Designing a nanobody against the ribonuclease P protein component of Flexibacter flexilis

Target sequence: MDKNKASLSFGFGKNERLCSRKSIDELFRQHDASASAYPLRILAKYQPQGEAKGDDLQILISVPRRNFKRAVVRNLLKRRIREAYRLQKHLVNWPPIYPEKQLHIAFIYTAKEILPFQIIEKKLIWAVEKLKTALAQTPNT

Starting nanobody, numbered sequentially along the chain: QVQLVESGGGLVQAGGSLRLSCAASGFTSSNYIMYWYRQAPGKEREWVAAILTRFGMTEYADSVKGRFTISRDNAKNTVYLQMNSLKPEDTAVYYCYVPYGRQYWGQGTQVTVSA

Predicted complex (target, then binder):
């Protein structure tokens, strides 16, 4: 039996979730970097840790209600994006984060159609790696 | 200790072809993009092409689309830039670049295209 798959399925923990409304509003208002690989767009911003406790990297996943009216569909797409990232997060070598800072990431599903996991996975990795390039080239990071 | 080493540069007549190589070592993941950039004398360094080594997805600058092809051989940890239909405007130092936690640049290889 392949017990190693269970050890790689660490879940998407509470400490990894970007939940601060202020931080989310800032991320969408003015991001430091972004990257796109249809059907995904990713935004990133370095923000002060402040009172927001949790990991140095915090992520939110957005599937716009405007594009998908049924919650079951939005939750399906969120699960696919979450799983695609979770399976790869050990392989993403994010840039160093200064003490007392966090990197906040938003994954945004931009398509109006439901795409399969395999496409979402490939495009998520493509977008994440392009985002890392944009972050590396951003002044004052 | 990530290391990037370019090779394959040289002097070629307009209309000719060259293949550049970028040998990579020290990576612990196949989830990285390798970029080719170039810098002509007196100009800023500009992006040329990119490949995500795990899946082979590529992008190209408009100035090289249809003439340049980026590819990889993951067994050799090497990325290639096949440059066809070269023009004098392609004369530059070509660099491979990987943003992998830090920014890693190769030493560069000179490409000179004579009229």
């Amino acid at each position: 039996m392949d017990k190693n798959k269970a050890s790689l399925s660490f879940g998407f923990g509470k400490n990894e979730r970007l939940c601060s409304r202020k931080s989310i509003d800032e991320l969408f208002r003015q991001h430091d970097a972004s990257a796109s690989a249809y059907p995904l767009r990713i935004l990133a911003k370095y923000q002060p840790q402040g009172e927001a406790k949790g990991d140095d990297l915090q992520i939110l996943i957005s599937v716009p209600r405007r594009n998908f009216k049924r919650a079951v569909v939005r939750n399906l797409l969120k699960r696919r994006i979450r799983e695609a990232y979770r399976l790869q997060k050990h392989l993403v070598n994010w840039p160093p984060i200064y003490p007392e800072k966090q990197l906040h990431i938003a994954f945004i599903y931009t398509a109006k159609e439901i795409l399969p996991f395999q496409i979402i996975e490939k495009k998520l990795i493509w977008a994440v790696e392009k985002l890392k390039t944009a972050l590396a080239q951003t002044p004052n990071t | 200790q990530v290391q990037l080493v370019e090779s394959g540069g040289g002097l070629v007549q307009a209309g000719g072809s060259l293949r550049l190589s970028c040998a990579a070592s020290g990576f612990t993941s196949s989830n990285y993009i390798m970029y080719w950039y170039r810098q002509a004398p007196g100009k800023e360094r500009e992006w040329v092409a990119a490949i995500l080594t795990r899946f082979g997805m590529t992008e190209y600058a408009d100035s090289v689309k249809g003439r340049f092809t980026i590819s990889r051989d993951n067994a050799k940890n090497t990325v290639y830039l096949q440059m066809n239909s070269l023009k004098p405007e392609d004369t530059a130092v070509y660099y491979c670049y990987v943003p992998y936690g830090r920014q890693y640049w190769g030493q560069g290889t000179q490409v000179t295209v004579s009229a």

All structures and binding outcomes described here are computed predictions, and none is an experimental measurement.

1. The first round makes the swaps R54F and Y100T. The binder's Arg54, in CDR2, hydrogen-bonds to target Gln88, and its Tyr100, in CDR3, rests against target Asn93. The variant is a poorer predicted binder than the starting design, which is kept. Phe54 only grazes target Leu91, and Thr100 makes no lasting contact. Losing the hydrogen-bond donor, the ring's reach, or both probably explains the decline.

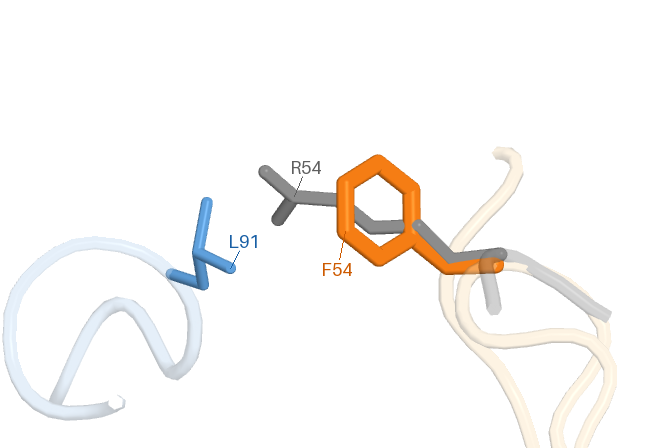
R54F near target Leu91, with the old binder overlaid on the new pose, the old side chain gray, the new one orange and target residues blue. Each close-up shows one of several predicted models, with close polar atoms joined by dashes; the text counts only contacts that most of the models share.

2. Next come S29N and L52E. Ser29 in CDR1 brushes target Leu91, while Leu52 in CDR2 packs against Ile125 and Trp126 on a target helix. The result is a far poorer predicted binder, with no reliable docked position. A charged carboxylate against that hydrophobic patch is the likelier cause, although the swaps are not tested separately.

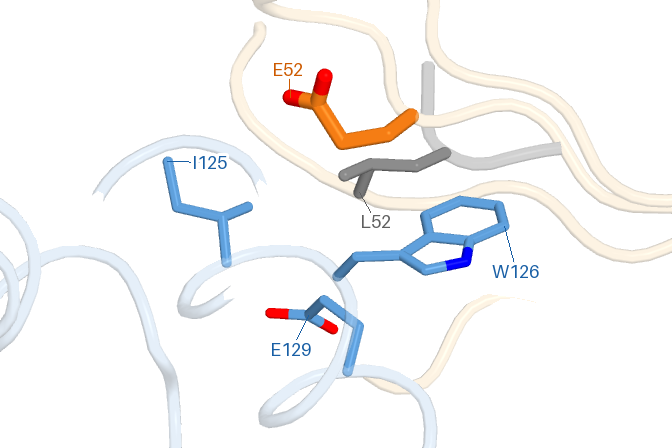
L52E beside target Ile125, Trp126 and Glu129.

3. This round pairs Y35H with G101N. Tyr35 in CDR1 packs against and hydrogen-bonds to target Thr133; Gly101 in CDR3 skims the target loop from Asn93 to Pro96. The pair gives a better predicted binder and becomes the best design so far. His35 preserves the Thr133 contacts. Asn101 forms a backbone-to-backbone hydrogen bond with target Asn93, and the binder's Tyr100 also bonds to Asn93, though its Gln103 loses a bond to the backbone of target Ala136. A firmer hold on the loop may account for the gain.

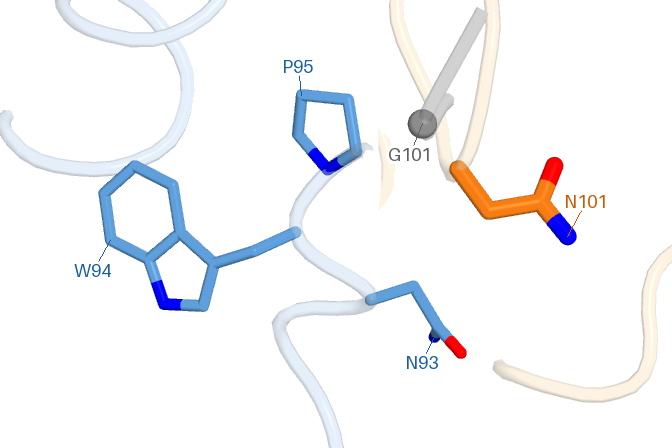
G101N beside target Asn93, Trp94 and Pro95.

4. With both swaps carried forward, S29I and P99W are tried. Ser29 lies at the edge of the interface. Pro99 in CDR3 nestles against target Lys132 and Thr133, with a backbone hydrogen bond to Lys132. This variant is a much poorer predicted binder, and the model cannot place it with confidence. Tryptophan may crowd the site, and removing proline may loosen CDR3.

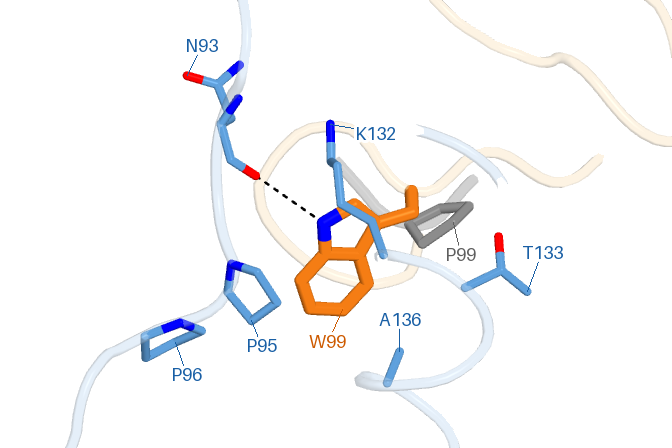
P99W among target Asn93, Pro95, Pro96, Lys132, Thr133 and Ala136.

5. The swaps are I33A and M57D. Ile33 in CDR1 covers target Trp126, Glu129 and Lys130, and Met57 in CDR2 lies along target Lys122, Lys123 and Trp126. Together they make a far poorer predicted binder. Ala33 has no persistent contact, and His35 leaves target Thr133. Asp57 gains a salt bridge to Lys122 and a hydrogen bond to Trp126, and the binder's Glu59 pairs with Lys123. These polar gains apparently cannot replace the lost nonpolar packing.

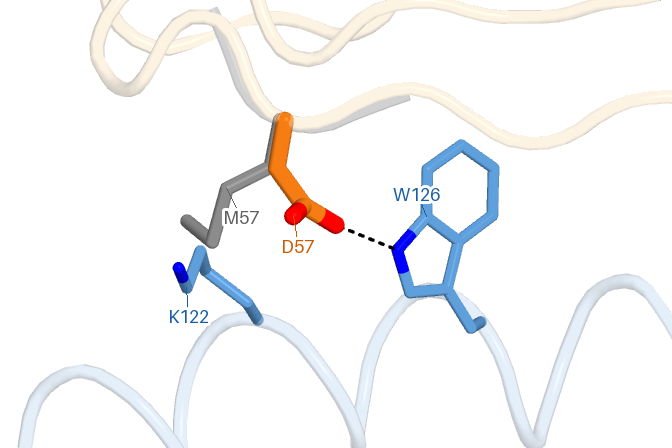
M57D with target Lys122 and Trp126, the old binder overlaid on the new pose.

6. Here G56D accompanies P99N. Gly56 in CDR2 has no regular contact with the target, whereas Pro99 sits against target Lys132 and Thr133. The outcome is a much poorer predicted binder with no dependable pose. Glycine permits unusual backbone angles and proline restricts them, so either swap could distort its loop.

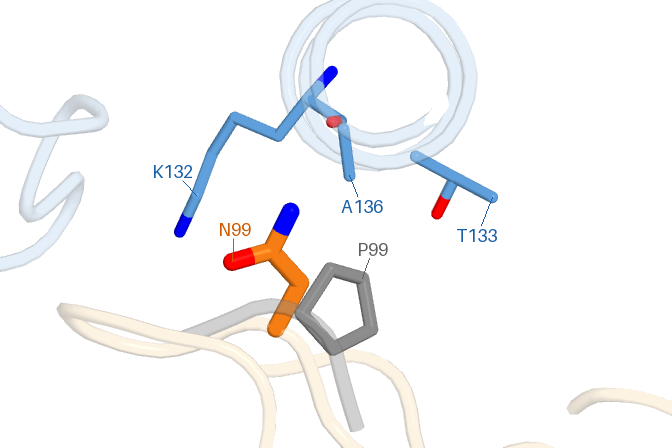
P99N near target Lys132, Thr133 and Ala136.

7. P99N is now combined with Y32S. Tyr32 in CDR1 only lightly touches target Glu129, and Pro99 holds its place at target Lys132 and Thr133. Again the variant is a far poorer predicted binder whose position is uncertain. Suspicion falls on the loss of proline, which it shares with rounds 4 and 6.

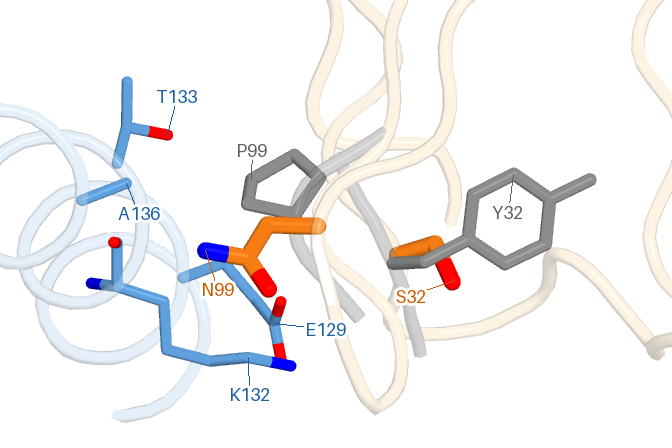
P99N and Y32S overlaid on the earlier design's pose, with target Glu129, Lys132, Thr133 and Ala136.

8. This round joins Y32S to T53G. Tyr32 grazes target Glu129, and Thr53 in CDR2 makes no consistent contact. A better predicted binder results, and it takes over as the best design so far. Neither new residue adds a contact, but others shift. Ile33 and Tyr100 gain backbone hydrogen bonds to target Glu129 and Lys132, respectively, and Arg54 settles against target Leu91, while Leu52 leaves Glu129 and Tyr100 loses its bond to Asn93. The smaller residues may let the loops seat differently. That Ser32 is tolerated here further implicates P99N in round 7.

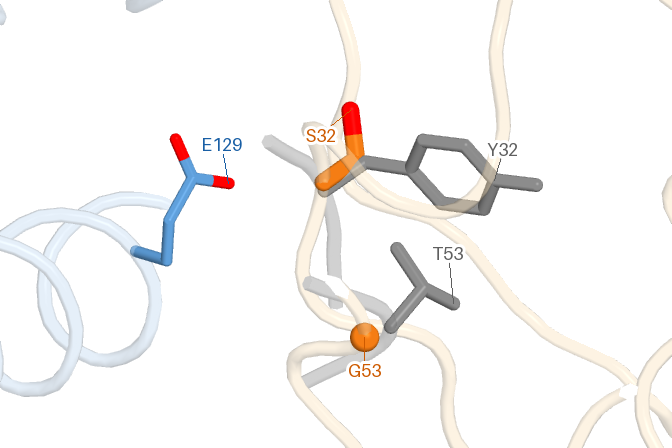
Y32S and T53G, with target Glu129.

9. On this new background come F27I and M57Y. Phe27 in CDR1 has no sustained target contact; Met57 spans target Lys122, Lys123 and Trp126. The design is a far poorer predicted binder and finds no convincing pose. A rigid ring may fit less well than flexible methionine, or Phe27 may be needed to support CDR1 from within.

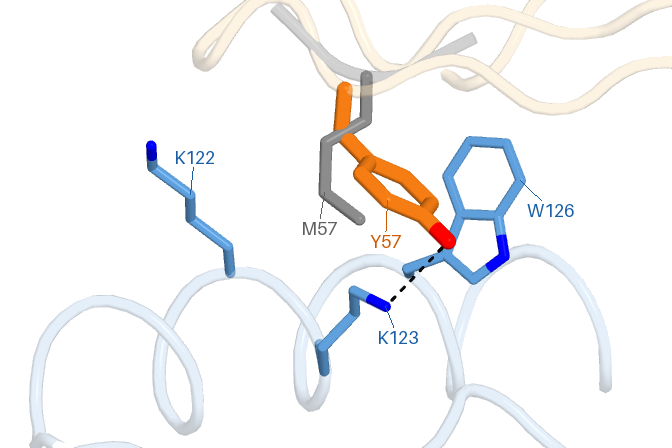
M57Y beside target Lys122, Lys123 and Trp126.

10. M57D and P99N are tried together, replacing the methionine at target Lys122, Lys123 and Trp126 and the proline at target Lys132 and Thr133. They yield a much poorer predicted binder. Asp57 again forms a salt bridge with Lys122 and a hydrogen bond to Trp126, but loses Lys123. Asn99 scarcely reaches target Glu129 and Lys132, and the binder's Gln103 leaves Ala136. CDR3 seems to lose its seat, and the added charge pair does not compensate.

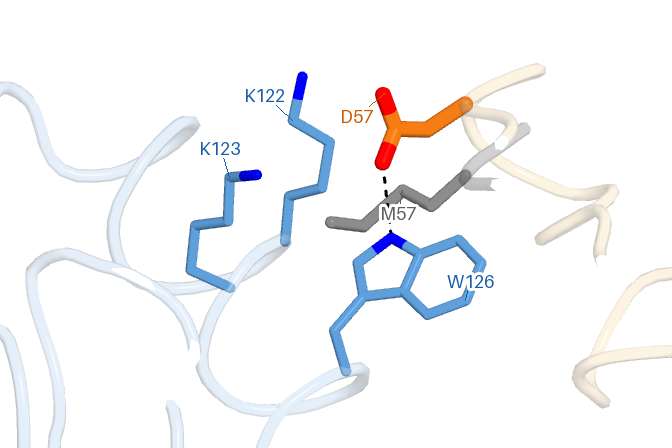
M57D beside target Lys122, Lys123 and Trp126.

11. G56D and P99N return, now alongside Ser32 and Gly53. Gly56 still lacks a regular contact, and Pro99 still meets target Lys132 and Thr133. This too is a far poorer predicted binder. Asp56 finds no partner, and Asn99 touches Lys132 and bonds to its backbone but misses Thr133. Farther away, the binder's Asn31 and Arg54 slip off target Leu91, and Ile33 loses its bond to Glu129, suggesting that the change in loop shape is felt across the interface.

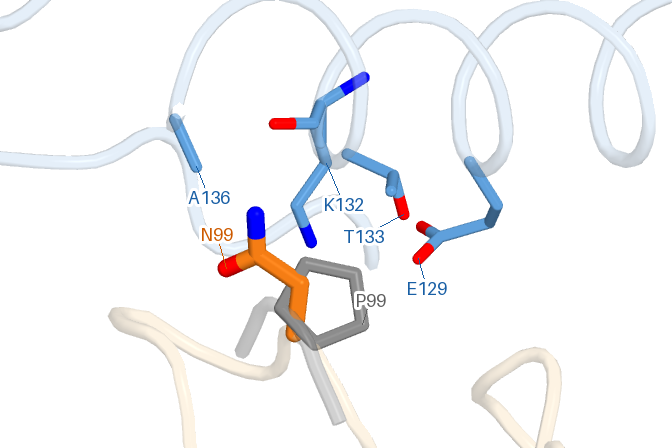
P99N with target Glu129, Lys132, Thr133 and Ala136.

12. The next swaps are I33L and Y100H. Ile33 packs against target Trp126, Glu129 and Lys130, with a backbone hydrogen bond to Glu129. Tyr100 rests on target Asn93 and makes a backbone bond to Lys132. The variant is a better predicted binder and is adopted as the best design so far. Leu33 keeps the packing without the bond. His100 keeps the tyrosine's contacts and adds a hydrogen bond to Asn93, while the binder's Tyr97 gains one to target Thr133. Several contacts lapse, including the salt bridge from Glu59 to target Lys130 and the packing of Pro99 against Thr133. Histidine plausibly suits Asn93 because it is polar and, unlike the threonine of round 1, retains a ring.

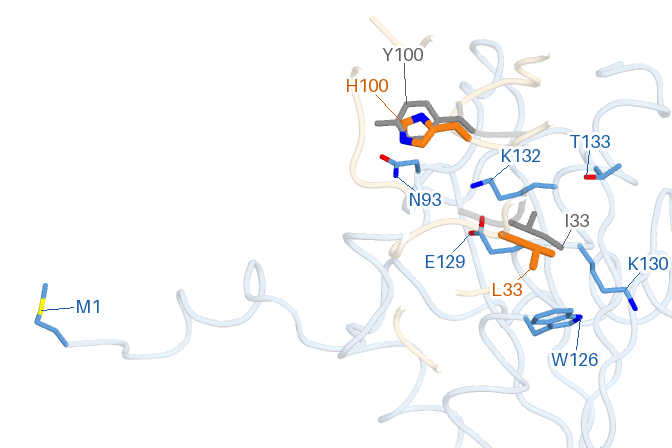
I33L and Y100H with target Asn93, Trp126, Glu129, Lys130, Lys132 and Thr133.

13. From there, L33I is paired with N101A. Leu33 covers target Trp126, Glu129 and Lys130, and Asn101 by now only brushes the target loop from Asn93 to Pro96. The pair makes a poorer predicted binder. Ile33 recovers the backbone bond to Glu129, and Ala101 brushes the same loop. His35 takes over from Tyr97 at target Thr133, and the binder's Ala50 loses touch with Trp126. With gains and losses so mixed, the contacts do not explain the decline.

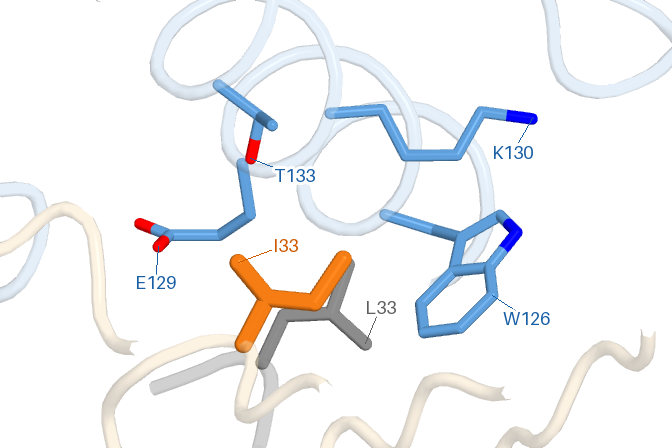
L33I with target Trp126, Glu129, Lys130 and Thr133.

14. S32R and L52R introduce arginines where Ser32 grazes target Glu129 and Leu52 presses on target Ile125 and Trp126. The result is a far poorer predicted binder that cannot be docked reliably. Arg52 would bring a long, positive side chain to a hydrophobic patch flanked by lysines, which is probably unfavorable.

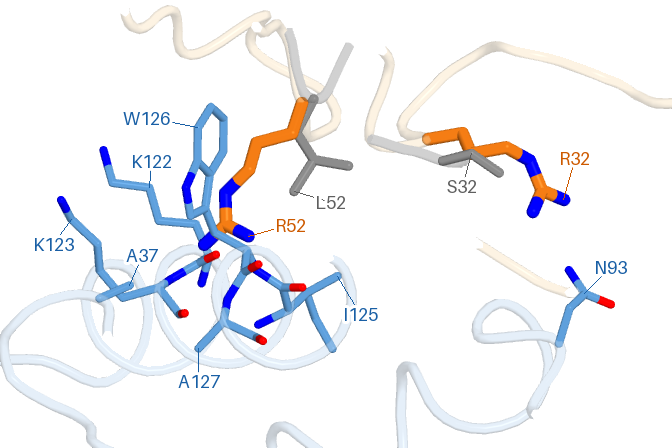
L52R and S32R overlaid on the earlier design's pose, with target Asn93, Lys122, Lys123, Ile125 and Trp126.

15. L52R is next combined with Y97I. Leu52 contacts target Ile125 and Trp126, and Tyr97, at the base of CDR3, packs against and hydrogen-bonds to target Thr133. Once more the design is a much poorer predicted binder, without a trustworthy pose. Isoleucine cannot supply the tyrosine's hydrogen bond, but the shared Arg52 may be damaging enough by itself.

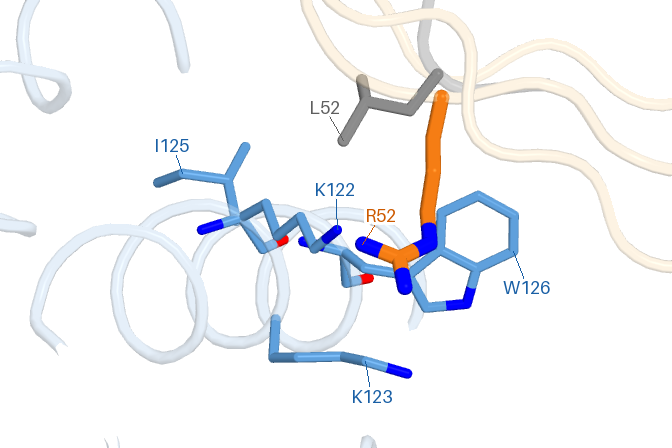
L52R overlaid on the earlier design's pose, with target Lys122, Lys123, Ile125 and Trp126.

16. This round makes L33D and E59M. Leu33 lies against target Trp126, Glu129 and Lys130, and Glu59 in CDR2 also leans on Trp126. A far poorer predicted binder emerges, with no well-defined placement. Aspartate likely gives up hydrophobic cover while putting a negative charge near target Glu129; the part played by Met59 is unresolved.

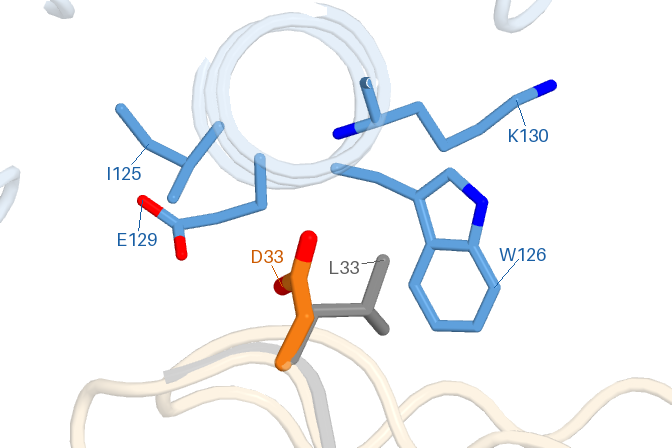
L33D overlaid on the earlier design's pose, with target Ile125, Trp126, Glu129 and Lys130.

17. I51L and R54G both alter CDR2. Ile51 has only a glancing contact with target Trp126, while Arg54 hydrogen-bonds to target Gln88 and lies against Leu91. The variant is a much poorer predicted binder, and its pose is unreliable. Glycine can supply neither of the arginine's side-chain interactions, making it the more probable cause.

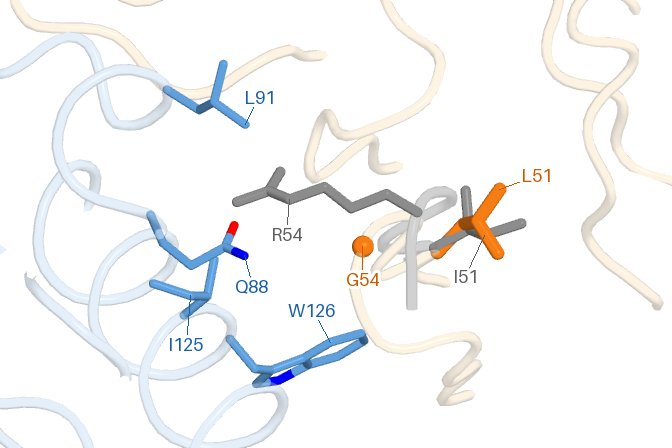
R54G and I51L overlaid on the earlier design's pose, with target Gln88, Leu91, Ile125 and Trp126.

18. L52N and R54N replace the leucine at target Ile125 and Trp126 and the arginine at target Gln88 and Leu91. They produce a far poorer predicted binder with no credible docked position. Asparagine is probably too polar for the first site and too short for the second.

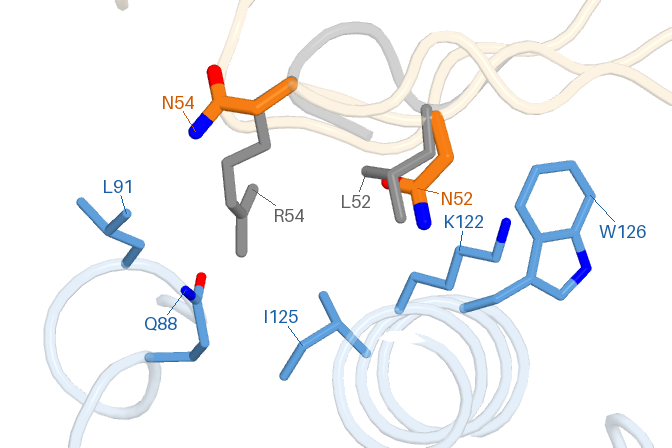
L52N and R54N overlaid on the earlier design's pose, with target Gln88, Leu91, Lys122, Ile125 and Trp126.

The best design overall comes from round 12 and carries Y32S, I33L, Y35H, T53G, Y100H and G101N. It is a far better predicted binder than the starting nanobody, and its interface is modelled with confidence.

Final sequence: QVQLVESGGGLVQAGGSLRLSCAASGFTSSNSLMHWYRQAPGKEREWVAAILGRFGMTEYADSVKGRFTISRDNAKNTVYLQMNSLKPEDTAVYYCYVPHNRQYWGQGTQVTVSA

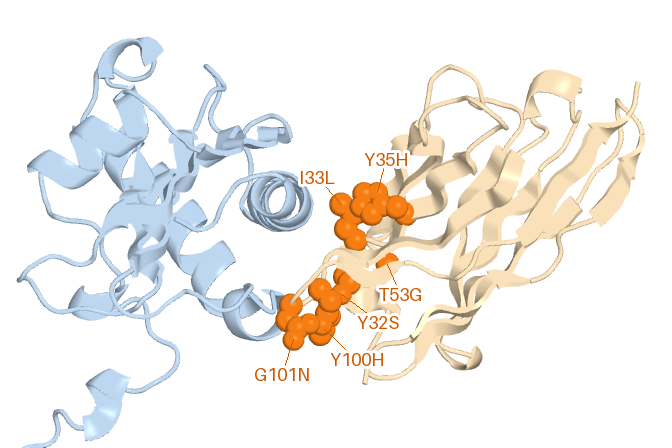
The whole final complex, with the target pale blue, the binder pale orange and side chains that differ from the start shown as orange spheres.

The predictions favor nonpolar cover for the target helix around Ile125 and Trp126, supplied by the binder's Leu33, Ala50, Leu52, Phe55 and Met57. On one side, they favor a long hydrogen-bond donor, Arg54, reaching target Gln88 and Leu91. On the other, they favor Pro99 against target Lys132, Tyr97 bonding to Thr133, and a polar ring, His100, at Asn93. Small residues at binder positions 32 and 53 appear to help indirectly.

Because every swap is tested with a partner, these assignments remain inferences. The predictions argue against charged or polar residues at binder position 52, alanine or aspartate at 33, aspartate or tyrosine at 57, and replacing Arg54 or Pro99. Although the target helix is rich in lysine, the modelled designs that trade hydrophobic packing for salt bridges to it fare worse.